# A nanobody against an acidic site on a DUF1573 protein

A surface of strands and loops rich in glutamate and aspartate poses a chemical problem: its carboxylates and exposed backbone are well served by water, and a partner must compensate for the water it displaces. The target here, a DUF1573 domain-containing protein from Persicobacter, presented such a site. Every structure and binding effect described below was computed, not measured.

Target sequence: MKSAWIIFWMLVFSSAVFAQQHPIVKWENEVVDFGEITEGEEIEVAFAVVNEGGEPLIISKVMSTCGCTIPEWPHDPIYSGEKSKIVVKFNSTGKVGRQNKLIRVVCNVVEGYKVLRLSGQVVPKEMEN

Starting nanobody: ELQLVESGGGLVQAGGSLTVSCAASGRTISDYDMAWSRQAPGKERELVAGITTGGVILYADTVKGRFTISRDNAKNTLYLQMNSLKPEDTAMYYCAAIGPRGSFKLADYEYWGQGTQVTVSG

Computed backbone of the complex, before any changes:
């Protein structure tokens, strides 16, 4: 009888361990509002990330909508408790108006990816007469 | 209340590097949108670089790739690292701040330092 209880307890612990097989991605901010900029200006933003899970976070690709470039993103595994960042640049040339840019981060989470957003307003530049 | 003091200016050869600093007191800089501006002799003051409370950074086209703005909240200090300096970078450099507005317009900044002179010879 006591052996059956020990085996049951060990099985319950094993099930809980198997449920923790993915990293836990925590972004400082998933959405950044750049406010208002003048057409032709370029901004850059760092999206800070922490892996709060036990499995290494592996980012395999970072994609963005047009007008954005990704000059820096982590190519090495992000181990448990480690911090890193994805740097996004947005060039506003030809893009007057409300902006809503998506950054797709392909990684080893359950969903297969995470989405970050950069939004704000681009106003026309004033011309000297 | 918020007070800004620039330092680190001086004479440097063309192609050289220099870091200017802006020490803040009275308030923590983490609550402010901040910027560096400059004014050359006979010119109007112009924005060099800005950084918002949300970490959005903007550089003037004339300094992109050569200058880096950063802040150190622990030291309550804003920095401008200037590399590949040119004679046209010669100016009085000013630190500026405002509460969060999400704008890089120079006219919006309310708090200003006294400036530090940067002179690039060569």
């Amino acid at each position: 009888m006591k052996s059956a209880w020990i085996i049951f307890w060990m099985l319950v612990f094993s099930s809980a361990v198997f449920a923790q097989q993915h990293p836990i991605v925590k972004w400082e901010n998933e959405v950044v509002d750049f406010g208002e900029i003048t057409e032709g200006e370029e901004i850059e933003v760092a999206f800070a990330v922490v892996n709060e899970g036990g499995e290494p976070l592996i980012i395999s690709k970072v994609m963005s909508t047009c007008g954005c470039t990704i000059p820096e993103w982590p190519h090495d595994p992000i181990y448990s408790g480690e911090k890193s960042k994805i740097v996004v640049k947005f060039n506003s040339t030809g893009k007057v108006g409300r902006q809503n840019k998506l950054i797709r981060v392909v990684c080893n989470v359950v969903e297969g990816y995470k989405v970050l957003r950069l939004s704000g307003q681009v106003v026309p530049k004033e011309m000297e007469n | 209340e918020l007070q800004l003091v620039e330092s680190g200016g001086g004479l440097v050869q063309a192609g050289g590097s220099l870091t200017v600093s802006c020490a803040a007191s009275g308030r923590t800089i983490s609550d402010y949108d901040m910027a560096w501006s400059r004014q050359a002799p006979g010119k109007e003051r112009e924005l060099v670089a800005g950084i918002t409370t949300g970490g959005v950074i903007l550089y003037a086209d004339t300094v992109k790739g050569r200058f880096t703005i950063s802040r150190d909240n622990a030291k309550n200090t804003l920095y401008l690292q200037m590399n590949s300096l040119k004679p046209e970078d010669t100016a009085m450099y000013y630190c500026a701040a405002i509460g969060p507005r999400g704008s890089f317009k120079l006219a919006d900044y309310e708090y200003w330092g006294q400036g530090t002179q940067v002179t690039v010879s060569g």

Numbering runs sequentially along each chain and follows no antibody scheme.

In the starting model, binder CDR2 set V56 against target F34, I43 and V45, and L58 against target E41 and I43. Between them, binder I57 paired its backbone with that of target E44. In CDR3, binder G102 formed a backbone hydrogen bond with target E36, and binder F104 rested on target I37. Framework K64 made a salt bridge with target E42.

## Round 1: G to N at position 54, D to E at 108, E to D at 110

These replacements left predicted binding about as it was. In CDR2, N54 gained a hydrogen bond to the backbone of target D33, where glycine had made no lasting contact. CDR3 positions 108 and 110 stayed off the interface. The added bond brought no evident net benefit, and the starting design was retained.

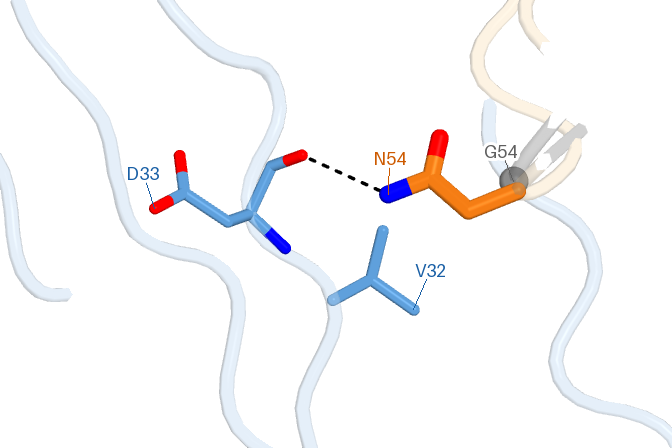
G to N at binder position 54, with the old residue gray, the new one orange, and target V32 and D33 blue. In every panel, a dashed line is a polar contact in that particular model; only those that persist from model to model count as bonds in the text.

## Round 2: G to R at position 55, E to D at 110

Predicted affinity worsened greatly with this pair, which was dropped. G55 in CDR2 had grazed target E44, V45 and A46. The variant could not be placed reliably on the target, so no new contacts were available to explain the loss.

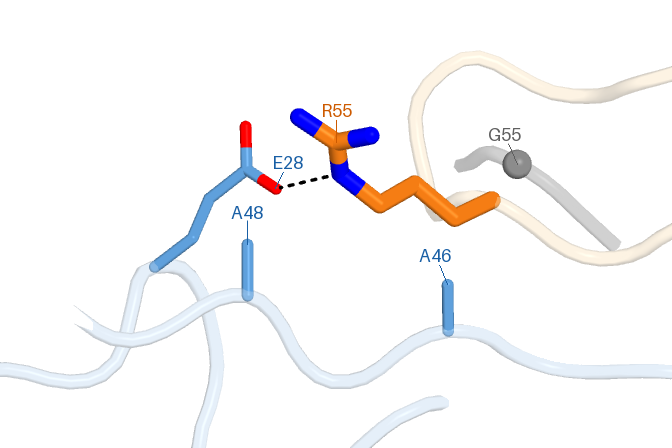
G to R at binder position 55, with target E28, A46 and A48.

## Round 3: G to R at position 102, F to Y at 104, K to H at 105

When these CDR3 replacements were tried, modelled binding dropped steeply, and none was kept. G102 had bonded to the backbone of target E36, K105 had brushed that residue, and F104 had covered target I37. No dependable pose remained. Lost glycine flexibility or a hydroxyl beside a nonpolar contact might have been responsible.

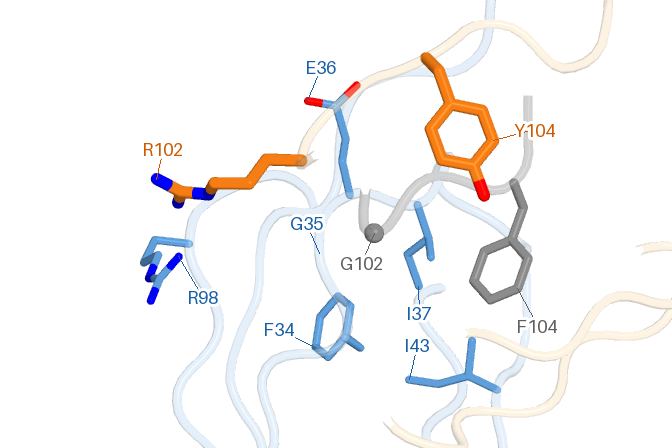
G to R at binder position 102 and F to Y at 104, laid onto the earlier pose, with target F34 through I37.

## Round 4: G to Q at position 54, I to R at 98

For this variant, computed affinity improved greatly, making it the best design so far. Unlike the glycine, Q54 reached target V31, V32 and D33, though only lightly. Binder position 98 in CDR3 made no lasting contact before or after. Its new positive charge may have suited the acidic target from a distance, but the contacts did not explain so large a gain.

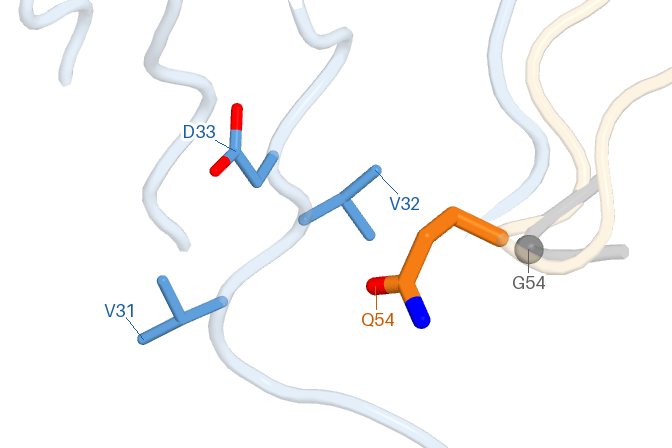
G to Q at binder position 54, with target V31, V32 and D33.

## Round 5: I to L at position 57, L to N at 58, R to G at 98

After these replacements, the complex was predicted to form far less readily, and they were discarded. Binder I57 had paired with target E44, and binder L58 had lain against target E41 and I43; the variant's placement was uncertain. Asparagine offers less nonpolar surface than leucine, a plausible cost, although the altered branching at 57 and lost charge at 98 could also have mattered.

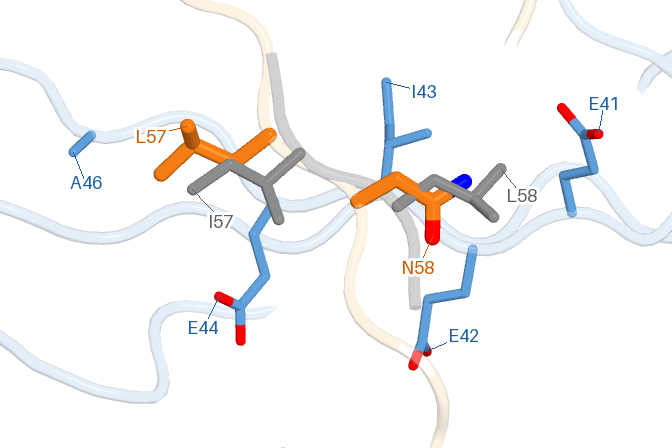
I to L at binder position 57 and L to N at 58, with target E41 through E44.

## Round 6: Q to Y at position 54, G to L at 102

The effect of this pair was to weaken predicted binding severely, so it was set aside. The nanobody shifted: Y54 lay against target G35 and E36 instead of near V31 through D33, while L102 met target G97 and Q121, where glycine had skimmed target E36. The shift suggested that the earlier pose accommodated the added bulk poorly.

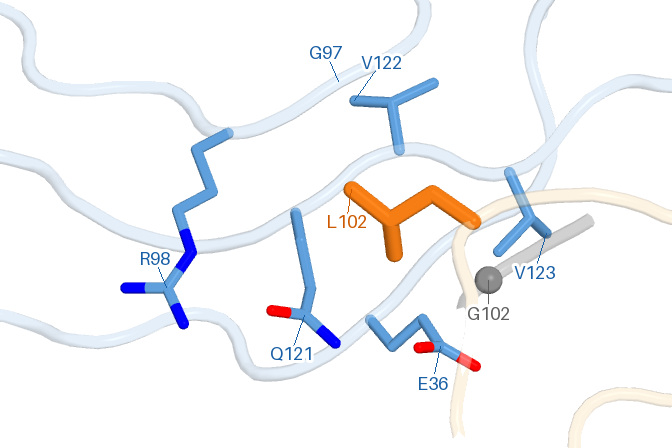
G to L at binder position 102, with the old binder laid onto the new pose beside target E36, G97 and Q121.

## Round 7: V to T at position 56, K to R at 105

Affinity, as modelled, was much worse, and neither replacement was kept. T56 met the same target F34, I43 and V45 as valine had, and position 105 stayed unengaged. Threonine resembles valine in shape but trades a methyl for a hydroxyl. Burying that hydroxyl among hydrocarbon side chains was the likelier cause, though it was not tested alone.

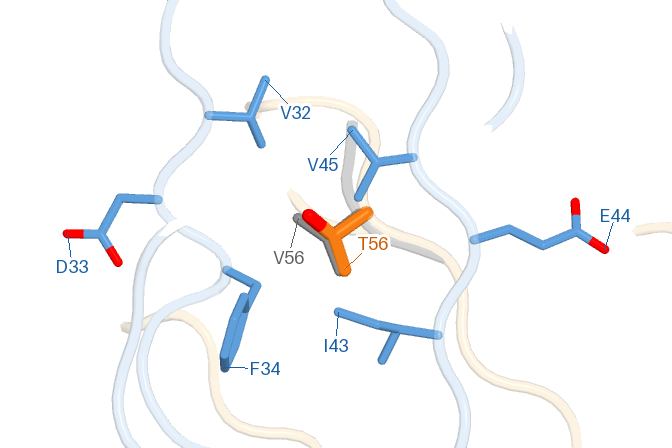
V to T at binder position 56, with target F34, I43 and V45.

## Round 8: V to K at position 56, G to T at 102, S to N at 103

With this set, binding fell sharply according to the model, and the round 4 design stood. Binder G102 and S103 had only skimmed target E36, whereas V56 had occupied the hydrophobic patch. No trustworthy pose emerged, but a charged lysine would be expected to suit that patch poorly.

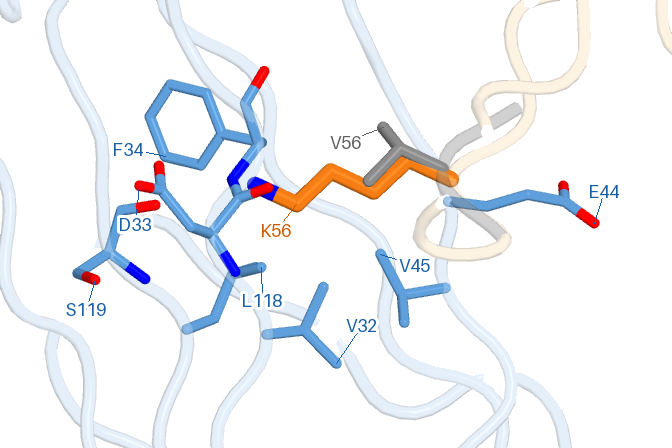
V to K at binder position 56, laid onto the earlier pose, with target F34, V45 and L118.

## Round 9: D to T at position 31, G to R at 55, D to S at 108

This variant's predicted affinity improved, and it became the best design so far. Where glycine had brushed target E44 and V45, R55 lay against target E28 and formed a salt bridge with it. Binder Q54 also gained a hydrogen bond to the backbone of target V31 and contact with target V32.

Positions 31 (CDR1) and 108 made no lasting contact, but removing their carboxylates may have eased repulsion. R55 had also been part of the large loss in round 2, so its value apparently depended on the accompanying residues.

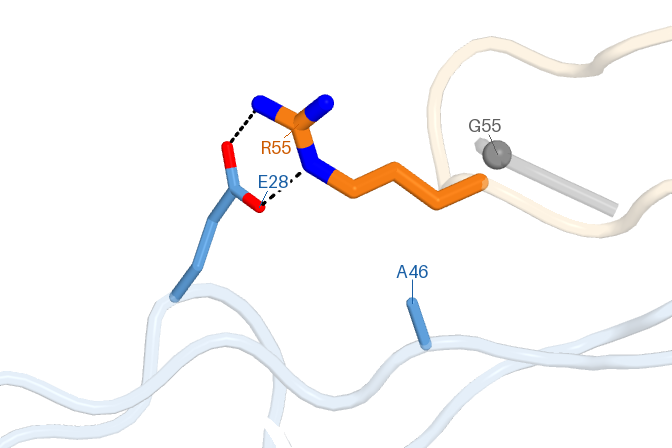
G to R at binder position 55, with target E28 and A46.

## Round 10: T to N at position 52, A to S at 107

Upon these replacements, the modelled complex formed about as readily as before, and they were not adopted. N52 in CDR2 added a hydrogen bond to the backbone of target D33 that threonine had lacked, while position 107 remained free. The new bond may only have repaid the cost of shedding water.

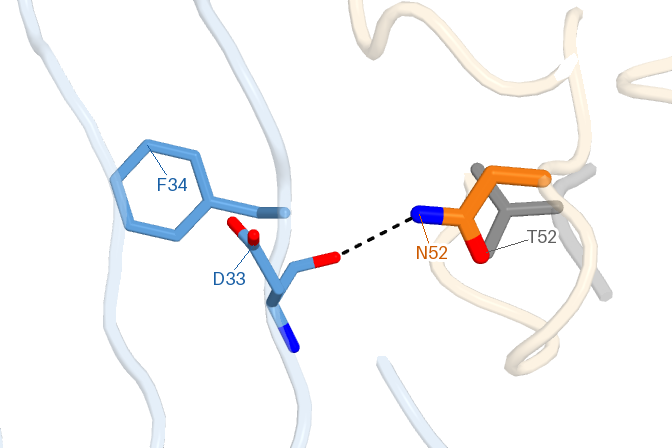
T to N at binder position 52, with target D33 and F34.

## Round 11: Q to R at position 54, R to E at 55, G to R at 102

Together these replacements greatly weakened computed binding and were rejected. R54 kept glutamine's hydrogen bond to target N29 but lost its hold on target V31, V32 and D33. E55 gave up the salt bridge to target E28 and put a negative charge near target E44. R102 gained a salt bridge with target D33, contact with target G35 and a backbone bond with target E36, apparently too little to compensate.

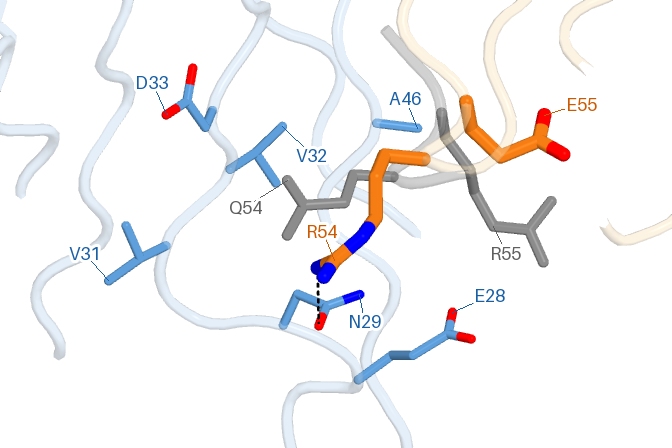
Q to R at binder position 54 and R to E at 55, with target E28, N29 and V31 through D33.

## Round 12: T to N at position 52, P to G at 100, E to D at 110

Predicted affinity improved, and all three entered the best design so far. N52 again bonded to the backbone of target D33. Positions 100 and 110 made no lasting contact, yet CDR3 engaged more closely: R101 bonded to the backbone of target D33 and lay against target G35, and S103 settled on target E36.

N52 and D110 had each appeared in neutral rounds, which suggested that removing the rigid proline let the loop adjust. That replacement was never isolated, however.

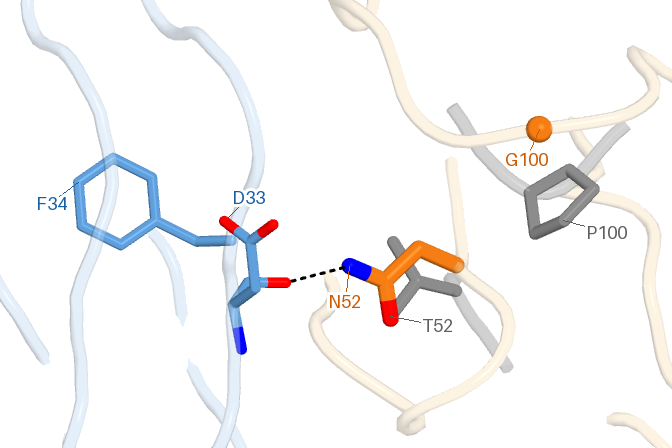
T to N at binder position 52 and P to G at 100, with target D33 and F34.

## Round 13: Q to S at position 54, S to Q at 103, K to Y at 105

When this combination was tried, modelled binding fell a long way, and it was abandoned. S54 only grazed the target, probably being too short to reproduce glutamine's bonds to the backbone of target V31 and D33. Q103 still met target E36, while Y105 lost lysine's faint contact with target T38. Binder N52, R101 and G102 also lost interactions with target D33, G35 and E36, respectively.

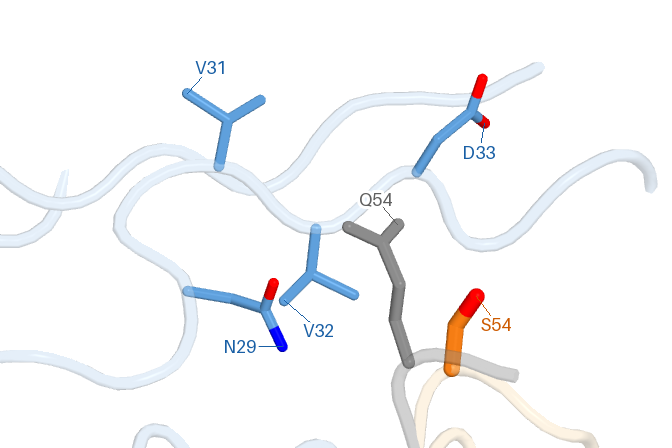
Q to S at binder position 54, with target N29 and V31 through D33.

## Round 14: Q to Y at position 54, V to F at 56, Y to H at 59

For this CDR2 variant, expected affinity declined steeply, and it was not carried forward. Q54 had bonded to the target backbone, V56 had filled the hydrophobic patch, and Y59 had brushed target E44. With no reliable new pose, crowding by the rings at 54 and 56 remained a conjecture.

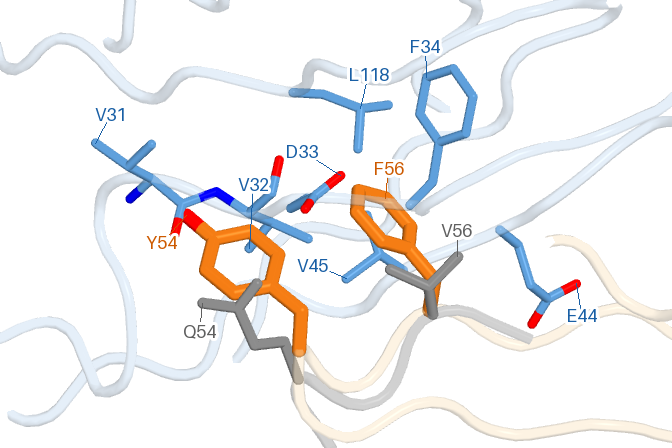
V to F at binder position 56 and Q to Y at 54, laid onto the earlier pose, with target V31 through F34 and V45.

## Round 15: R to L at position 55, V to R at 56

With this pair, the complex was predicted to form much less readily, and neither replacement was retained. The pose was uncertain, but leucine could not preserve the salt bridge to target E28, and arginine presumably brought unwelcome charge and bulk to target F34, I43 and V45.

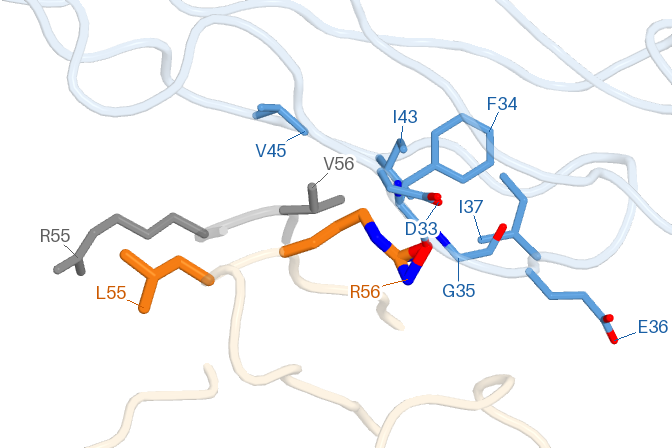
V to R at binder position 56 and R to L at 55, with target F34, I43 and V45.

## What the target wants from a binder

The best design overall came from round 12, and its predicted binding was far better than the start's. Its confidently modelled interface also included a salt bridge between binder R101 and target D33. The nanobody carried Q54 and R98 from round 4; T31, R55 and S108 from round 9; and N52, G100 and D110 from round 12.

Final nanobody: ELQLVESGGGLVQAGGSLTVSCAASGRTISTYDMAWSRQAPGKERELVAGINTQRVILYADTVKGRFTISRDNAKNTLYLQMNSLKPEDTAMYYCAARGGRGSFKLASYDYWGQGTQVTVSG

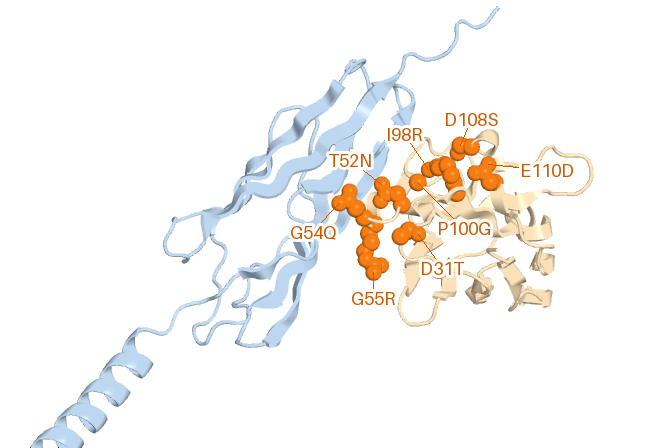
The final complex, with the target pale blue, the binder pale orange, and side chains that differ from the start as orange spheres.

The predictions favored a compact nonpolar center: binder V56 on target F34, I43 and V45, supported by binder I57, L58 and F104. Around it, they favored glutamine at 54 to reach the target backbone, with asparagine tolerated at 52. Basic residues at binder positions 55, 64 and 101 met target E28, E42 and D33, and CDR3 fared best with glycines at 100 and 102.

The changes to avoid were polar, charged or bulky residues at 56, side chains at 102, and loss of Q54. Every such variant fared far worse in prediction, although each also carried other replacements. An added hydrogen bond or salt bridge did not by itself assure a predicted gain.